# Interface mutations in a minibinder against a RelE/ParE family toxin

The starting design is an 82-residue helical minibinder modelled against the helices and strands of a type II toxin-antitoxin system RelE/ParE family toxin from Pseudonocardiaceae.

Target sequence: MTYSVKVLRPARKVLEKLARAQPKHAEAIEDAIEDLAEEPRPRCGKPLTGVPGVWRIRVGGYRVCYTINDGELLVLVVTISTRDDVYQMLRRYLGQ

Starting design: QREARIELLKRLARRYAGAGPAFDRALERAAKINLDLTLAVVIMLIAKRLSPEQREETLREVARVFDSESVEDARLIFPQRQ

Modelled complex:
């Protein structure tokens, strides 16, 4: 079963910047993102605790955080970062 | 503009996710890193808590202070059609 993979603008901008500065890293990240179309839950990835449908993979020191929508067969790449993941910064302070 | 965007995100998190002052401070820090990303993450965190009507209202609020591409990203984050 093949998923559609979309990269949201904030993550796309990071990838574009990386493609100019560190093209080997950008290529590895792009390859890993493309692979999510065939396997959105790879063995090297992990789900984020407490947030169903949100996953993370690591590629060359980068963390790629994405959502999986099985009903729509859609993977949305939301963040690509090394540290200070905005998602992690915010989720720890939500009470629900 | 920038402040209005941040205040919208704080309101959404407070309204739909029970966020408080510690979240507000974290959101300001996140916005300094990347405000467009912070929007996407806030939407991701609240998406399952919104009714279809609340999603549409949220998209209208986002459209008032963010650009159309940000609205498109937010729409994609919401789960399947009702």
């Amino acid at each position: 079963m093949t998923y559609s993979v979309k990269v949201l603008r904030p993550a796309r901008k990071v990838l574009e910047k990386l493609a100019r500065a560190q093209p080997k890293h950008a290529e590895a990240i792009e390859d890993a993102i493309e692979d999510l179309a065939e396997e959105p839950r790879p063995r090297c990835g992990k789900p984020l605790t407490g947030v169903p449908g949100v996953w993370r993979i690591r590629v060359g020191g980068y963390r790629v955080c994405y959502t999986i929508n099985d009903g729509e067969l859609l993977v949305l790449v939301v963040t690509i970062s090394t540290r200070d993941d905005v998602y992690q910064m915010l989720r720890r302070y939500l009470g629900q | 503009q920038r402040e209005a965007r941040i205040e919208l995100l704080k309101r959404l998190a407070r309204r739909y996710a029970g966020a408080g002052p510690a979240f507000d401070r974290a959101l300001e820090r996140a916005a300094k890193i990347n405000l467009d990303l912070t929007l996407a993450v806030v939407i991701m965190l609240i998406a399952k808590r919104l009714s279809p009507e609340q999603r549409e209202e949220t998209l209208r609020e986002v459209a008032r202070v963010f650009d159309s591409e940000s609205v498109e990203d937010a729409r994609l984050i919401f789960p399947q059609r009702q």

Binder helices 2 and 3 cover a largely hydrophobic target surface that includes Val78, Val86, Tyr87, Leu90, Tyr93 and Leu94. Helix 5 lies against target Leu8 and Leu76, while acidic binder residues gather around target Arg9.

All structures and outcomes described here are computational predictions, untested by experiment. Each variant is made from, and compared with, the best design so far, called the parent.

## 1. D67L and L76M

With D67L and L76M, the variant is a far poorer predicted binder. In the parent, loop residue Asp67 forms a salt bridge with target Arg9, and binder Leu76 rests on target Lys6 and Leu76. The variant cannot be placed reliably on the target, so its contacts are unknown. Loss of the charge pair is a plausible cause, but L76M may contribute.

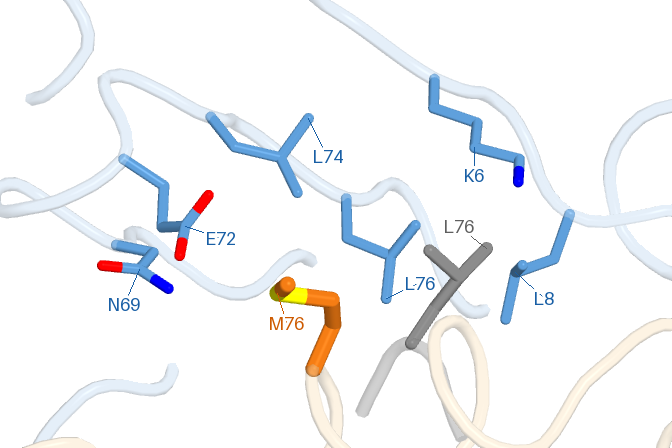
Close-up of L76M with target Lys6, Leu74 and Leu76, showing the old side chain in gray, the new one in orange and target residues in blue. Throughout, dashed lines are the polar contacts of just the one model drawn; the text counts only contacts that most of the models share.

## 2. A40F and D73E

A40F and D73E give a better predicted binder, and both are carried forward. In helix 3, Ala40 only grazes target Val78, whereas Phe40 reaches Leu8 and Pro10. In helix 5, Glu73 keeps the aspartate's contact with target Leu8 and its hydrogen bond to the Arg9 backbone, and adds a salt bridge to Arg12. Both greater hydrophobic burial and the longer acid's reach could help.

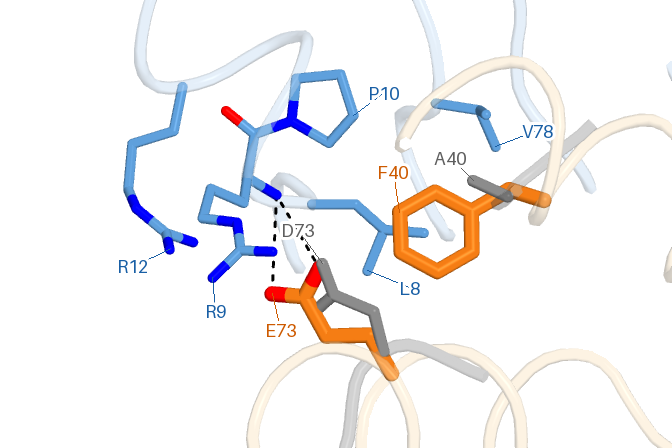
D73E and A40F with target Leu8, Arg9, Pro10, Arg12 and Val78.

## 3. E3R and S70L

The variant carrying E3R and S70L is a better predicted binder and becomes the parent. Position 3, in helix 1, has no lasting target contact in either form. In helix 5, Leu70 replaces a serine hydrogen bond to target Arg9 with packing, which may suit the arginine's aliphatic stem. Binder Phe40 also gains contact with target Val78, while Glu69 stops packing against Arg9.

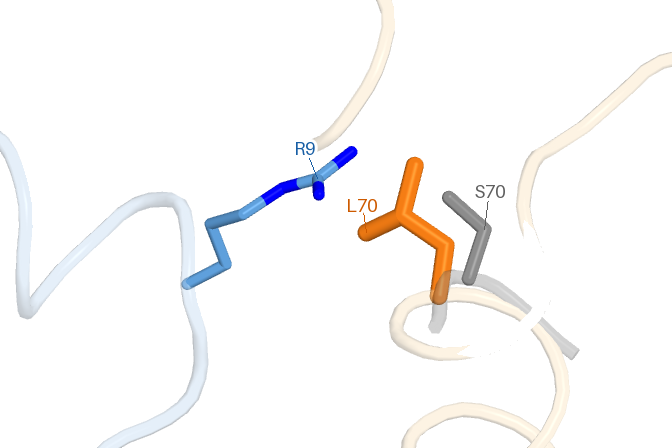
S70L beside target Arg9.

## 4. A17M and R29V

Predicted binding is about the same with A17M and R29V, so the parent stays. Ala17 in helix 1 contacts target Leu94, but Met17 merely brushes Tyr93. In helix 2, Val29 settles against target Met89, which Arg29 hardly reaches, and Ala26 and Ile33 gain contacts with target Met89 and Asp85, respectively. Small gains and losses may cancel.

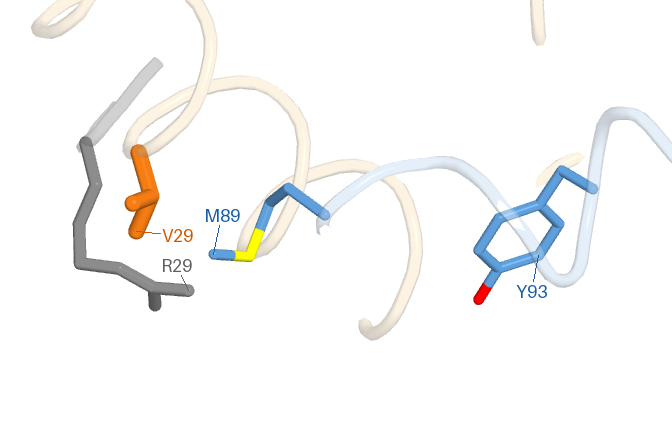
R29V with target Met89 and Tyr93.

## 5. F40Y and V41A

Combining F40Y with V41A produces a much poorer predicted binder. Tyr40 meets the same target residues as Phe40, namely Leu8, Pro10 and Val78. Next to it, Ala41 retains target Val86 and Tyr87 but loses Leu90. The cost may come from placing a hydroxyl in a nonpolar site, from thinner packing beneath helix 3, or from both.

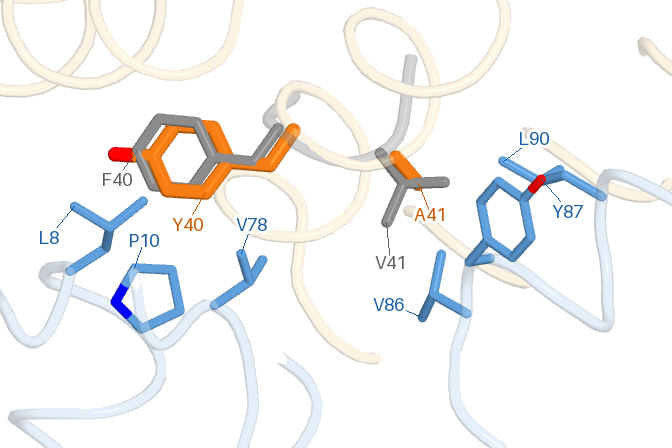
F40Y and V41A with target Leu8, Pro10, Val78, Val86, Tyr87 and Leu90.

## 6. A30S and R49H

A30S with R49H yields a comparable predicted binder and is not retained. Ala30 in helix 2 touches target Val86 and Leu90, and the more polar serine keeps only Leu90. Position 49 makes no persistent target contact before or after. New contacts from binder Met44 to target Val54, and from Glu73 to target Lys6, may offset the loss.

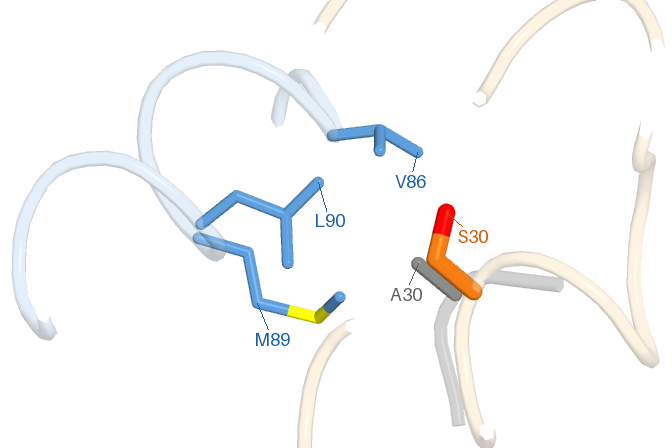
A30S with target Val86, Met89 and Leu90.

## 7. L70F and L76Y

The helix 5 mutations L70F and L76Y make a far poorer predicted binder. Phe70 keeps target Arg9 and adds Pro10, while Tyr76 exchanges target Lys6 for Leu74 and stays on target Leu76. Elsewhere, binder Leu37 loses target Pro10, Met44 loses Val78, and Glu69 loses its salt bridge to Arg9. This suggests that one or both rings are accommodated at the expense of neighbouring contacts.

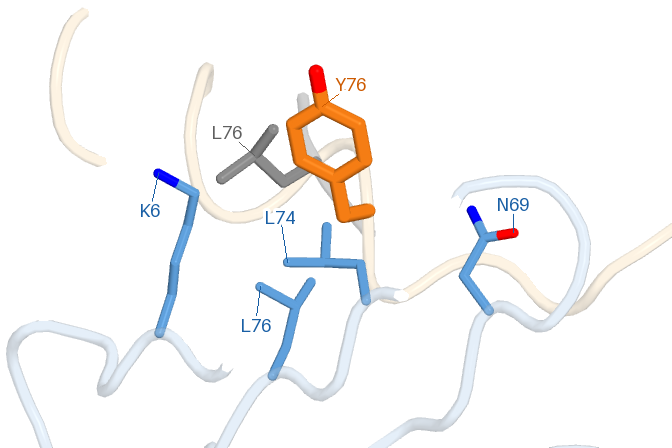
L76Y with target Lys6, Asn69, Leu74 and Leu76.

## 8. F40V and D67P

A far poorer predicted binder results from F40V and D67P. Val40 still touches target Pro10 and Val78 but falls short of Leu8, which phenylalanine reaches. Pro67 gives up the aspartate's salt bridge to target Arg9 and may also constrain the loop. Either loss could matter, and added packing by binder Met44, Glu69 and Leu70 does not compensate.

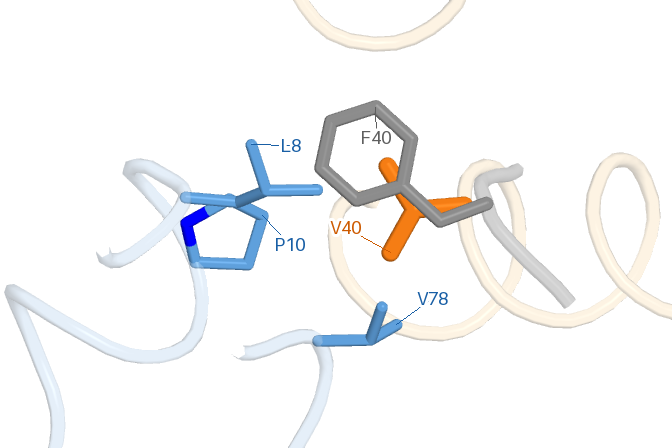
F40V with target Leu8, Pro10 and Val78.

## 9. A22R and R81Y

With A22R and R81Y, the design is a better predicted binder, and both mutations pass into the parent. Arg22 lies against target Tyr93, as alanine does. Arg81 has no stable partner, but Tyr81 hydrogen-bonds to the backbone of target Pro52 and rests on Gly53, plausibly anchoring the end of helix 5.

Other contacts shift too, including a new salt bridge from binder Asp36 to target Lys13 and a hydrogen bond from Gln80 to the target Thr67 backbone. Binder Ala17 and Val41 lose target Leu94 and Val86, respectively.

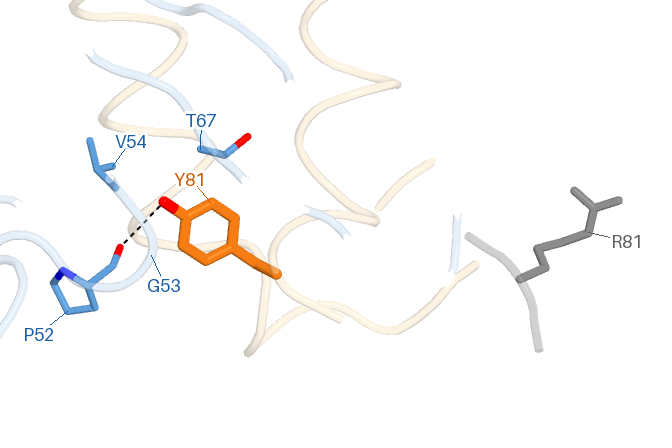
R81Y with target Pro52, Gly53, Val54 and Thr67, with the old binder superimposed on the new pose.

## 10. D36N and L70H

Introducing D36N and L70H leaves a much poorer predicted binder. Asp36 in helix 3 pairs with target Arg9 and Lys13, whereas neutral Asn36 loses both and only skims Pro10. His70 retains little of the leucine's packing against Arg9. Both mutations withdraw contacts from the same basic patch, which probably explains the decline.

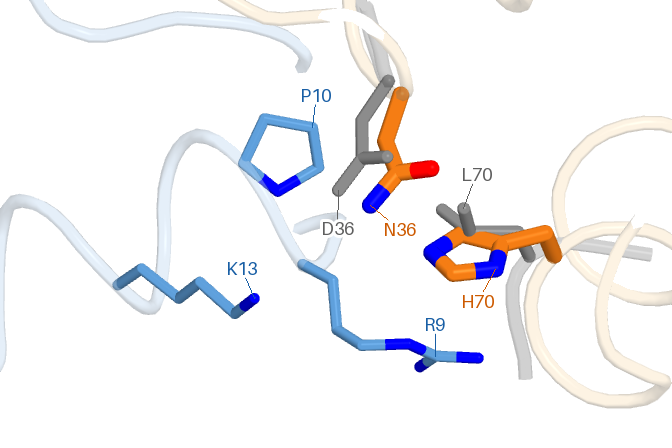
D36N and L70H with target Arg9, Pro10 and Lys13.

## 11. R29L and E73M

The R29L and E73M variant is a far poorer predicted binder. Leu29 contacts target Met89, as Arg29 does in this parent. Met73 lies on target Leu8 and Pro10 but lacks the glutamate's hydrogen bond to the Arg9 backbone and its salt bridge to Arg12. Further along helix 5, Ile77 loses target Leu8 and Pro79 loses its backbone hydrogen bond to target Asn69. The contacts point to E73M, although it is not tested alone.

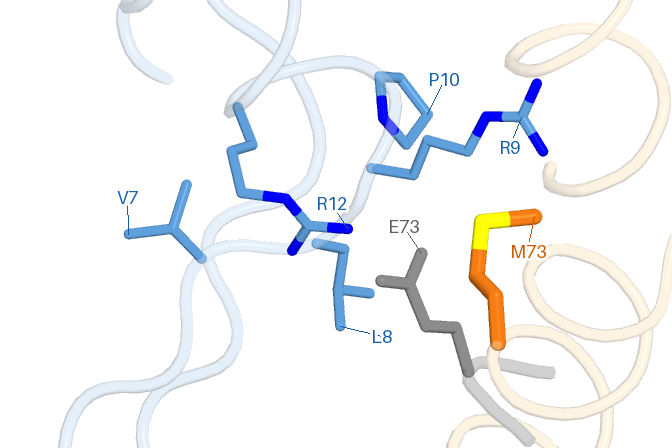
E73M with target Leu8, Arg9, Pro10 and Arg12.

## 12. A26V and L70K

Together, A26V and L70K give a much poorer predicted binder. In helix 2, Val26 contacts target Met89 in place of the alanine's Tyr93. Lys70 puts a positive charge beside target Arg9, where leucine offers neutral packing, and the salt bridge from binder Asp36 to target Lys13 disappears. Charge repulsion is a likely contributor.

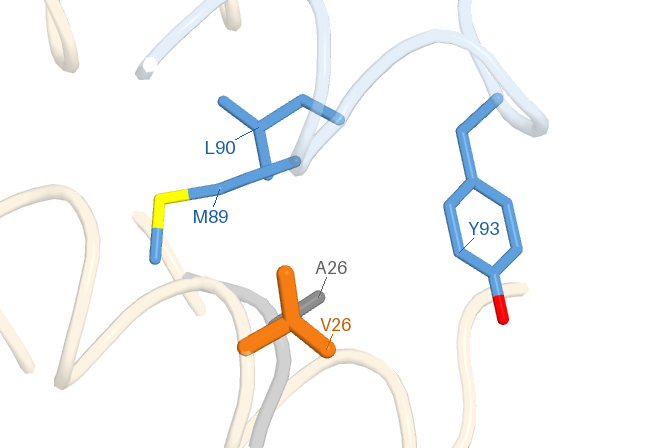
A26V with target Met89, Leu90 and Tyr93.

## 13. F40H and E73L

F40H paired with E73L makes a far poorer predicted binder. His40 keeps target Val78 and hydrogen-bonds to Tyr87 but abandons Leu8 and Pro10. Leu73 keeps target Leu8 without the glutamate's polar links to Arg9 and Arg12. Binder Asp36 and Glu69 also lose salt bridges, to Lys13 and Arg9 respectively. The new hydrogen bond appears unable to repay these losses.

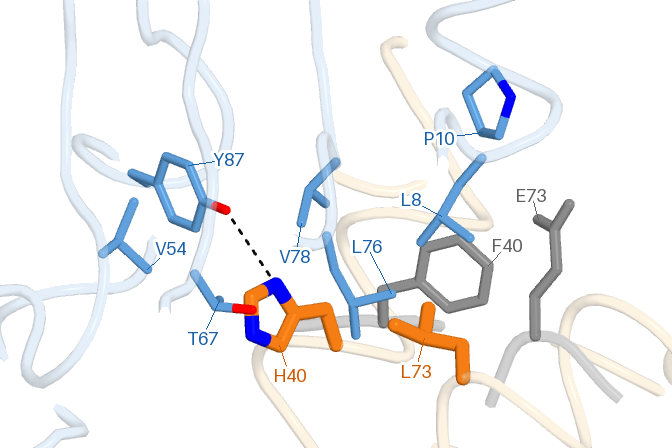
E73L and F40H with target Leu8, Pro10, Val78 and Tyr87.

## 14. R22F and F23Y

The adjacent mutations R22F and F23Y produce a poorer predicted binder. Phe22 loses the arginine's contact with target Tyr93, and Tyr23 keeps Tyr93 but leaves Leu90. Binder Ala30 also loses target Val86, and Ile33 loses Asp85 and Met89, suggesting that helix 2 sits less snugly along its length.

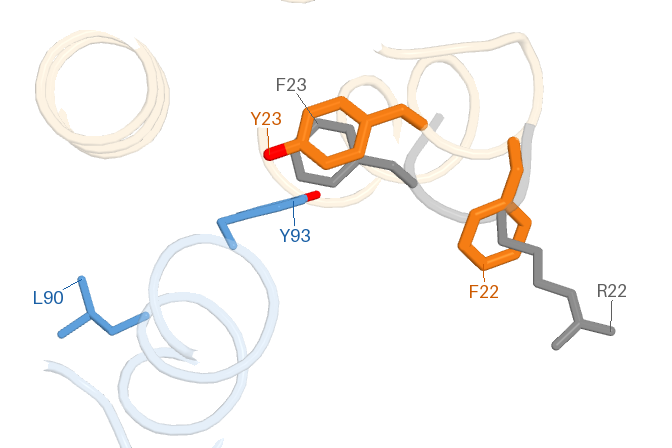
F23Y and R22F with target Leu90 and Tyr93.

## 15. L37F and P79V

L37F and P79V leave predicted binding essentially unchanged, and the parent is kept. Leu37 spans target Thr79, Val86 and Tyr87, whereas Phe37 retains only Thr79. Val79 loses the proline's backbone hydrogen bond to target Asn69. Salt bridges to target Lys13 and Arg12 also vanish, while packing around Arg9 and Pro10 increases. The contacts do not readily explain why these losses cost so little.

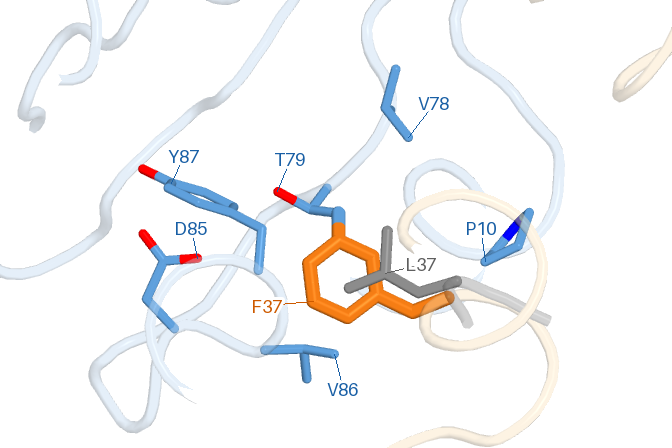
L37F with target Pro10, Thr79, Val86 and Tyr87.

## 16. L37E and L45M

With L37E and L45M in helix 3, the variant is a poorer predicted binder. Glu37 keeps target Thr79 and Val86 but loses Tyr87, and binder Ile33 loses Asp85 and Val86. Met45 adds target Tyr87, Leu90 and Arg91 to the leucine's Leu94 contact, and binder Arg22 and Phe23 engage target Gln96. The cost of a carboxylate on a largely nonpolar surface may outweigh these additions.

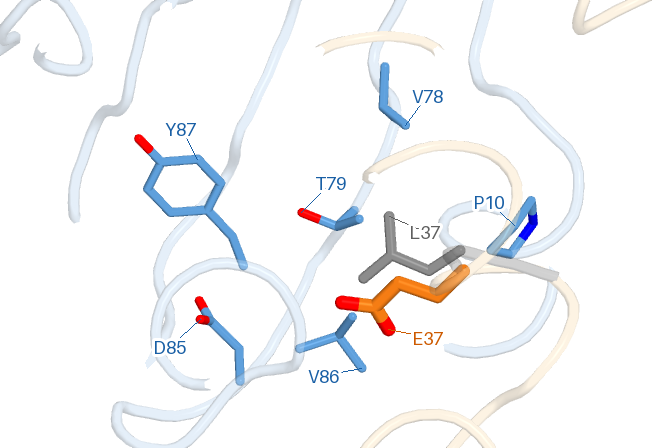
L37E with target Thr79, Asp85, Val86 and Tyr87.

## The final design

The best design is variant 9, which carries E3R, A22R, A40F, S70L, D73E and R81Y. It is a far better predicted binder than the starting design, and its interface is modelled with confidence.

Final sequence: QRRARIELLKRLARRYAGAGPRFDRALERAAKINLDLTLFVVIMLIAKRLSPEQREETLREVARVFDSELVEEARLIFPQYQ

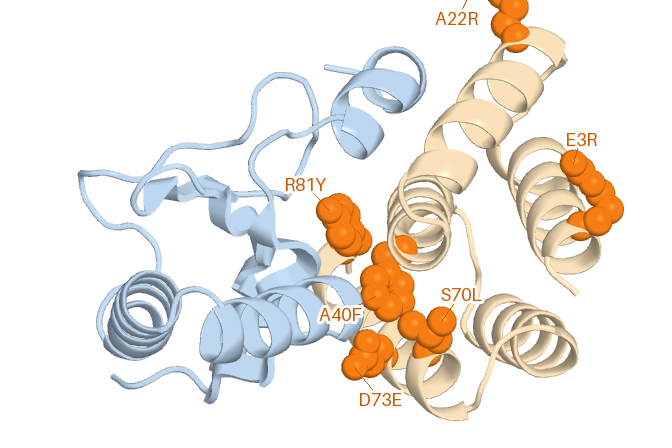
The whole final complex, with the target in pale blue, the binder in pale orange and side chains that differ from the start as orange spheres.

## What this target wants from a binder

Because mutations come in pairs, preferences at single positions remain inferences. The predictions favor a hydrophobic centre, with binder Phe40 covering target Leu8, Pro10 and Val78. Binder Phe23, Ile33, Leu37, Val41 and Leu45 line the target helix from Asp85 to Leu94, alongside the small Ala26 and Ala30.

Around target Arg9, they favor acids at binder positions 36, 67, 69 and 73, with leucine at 70. Glu73's hydrogen bond to the Arg9 backbone may matter more than its Arg12 salt bridge, which variant 15 loses at no net cost. Binder Leu76, Ile77 and Gln80 continue the interface across the target strands, and Tyr81 supplies a ring and a hydrogen bond at the Pro52 loop.

The predictions disfavor variants that remove the acid at binder position 36, 67 or 73, or place a positive or aromatic side chain at 70. They also disfavor those with a smaller or more polar residue at 40, alanine at 41, tyrosine at 23 or glutamate at 37, even when, as often happens, new contacts form elsewhere.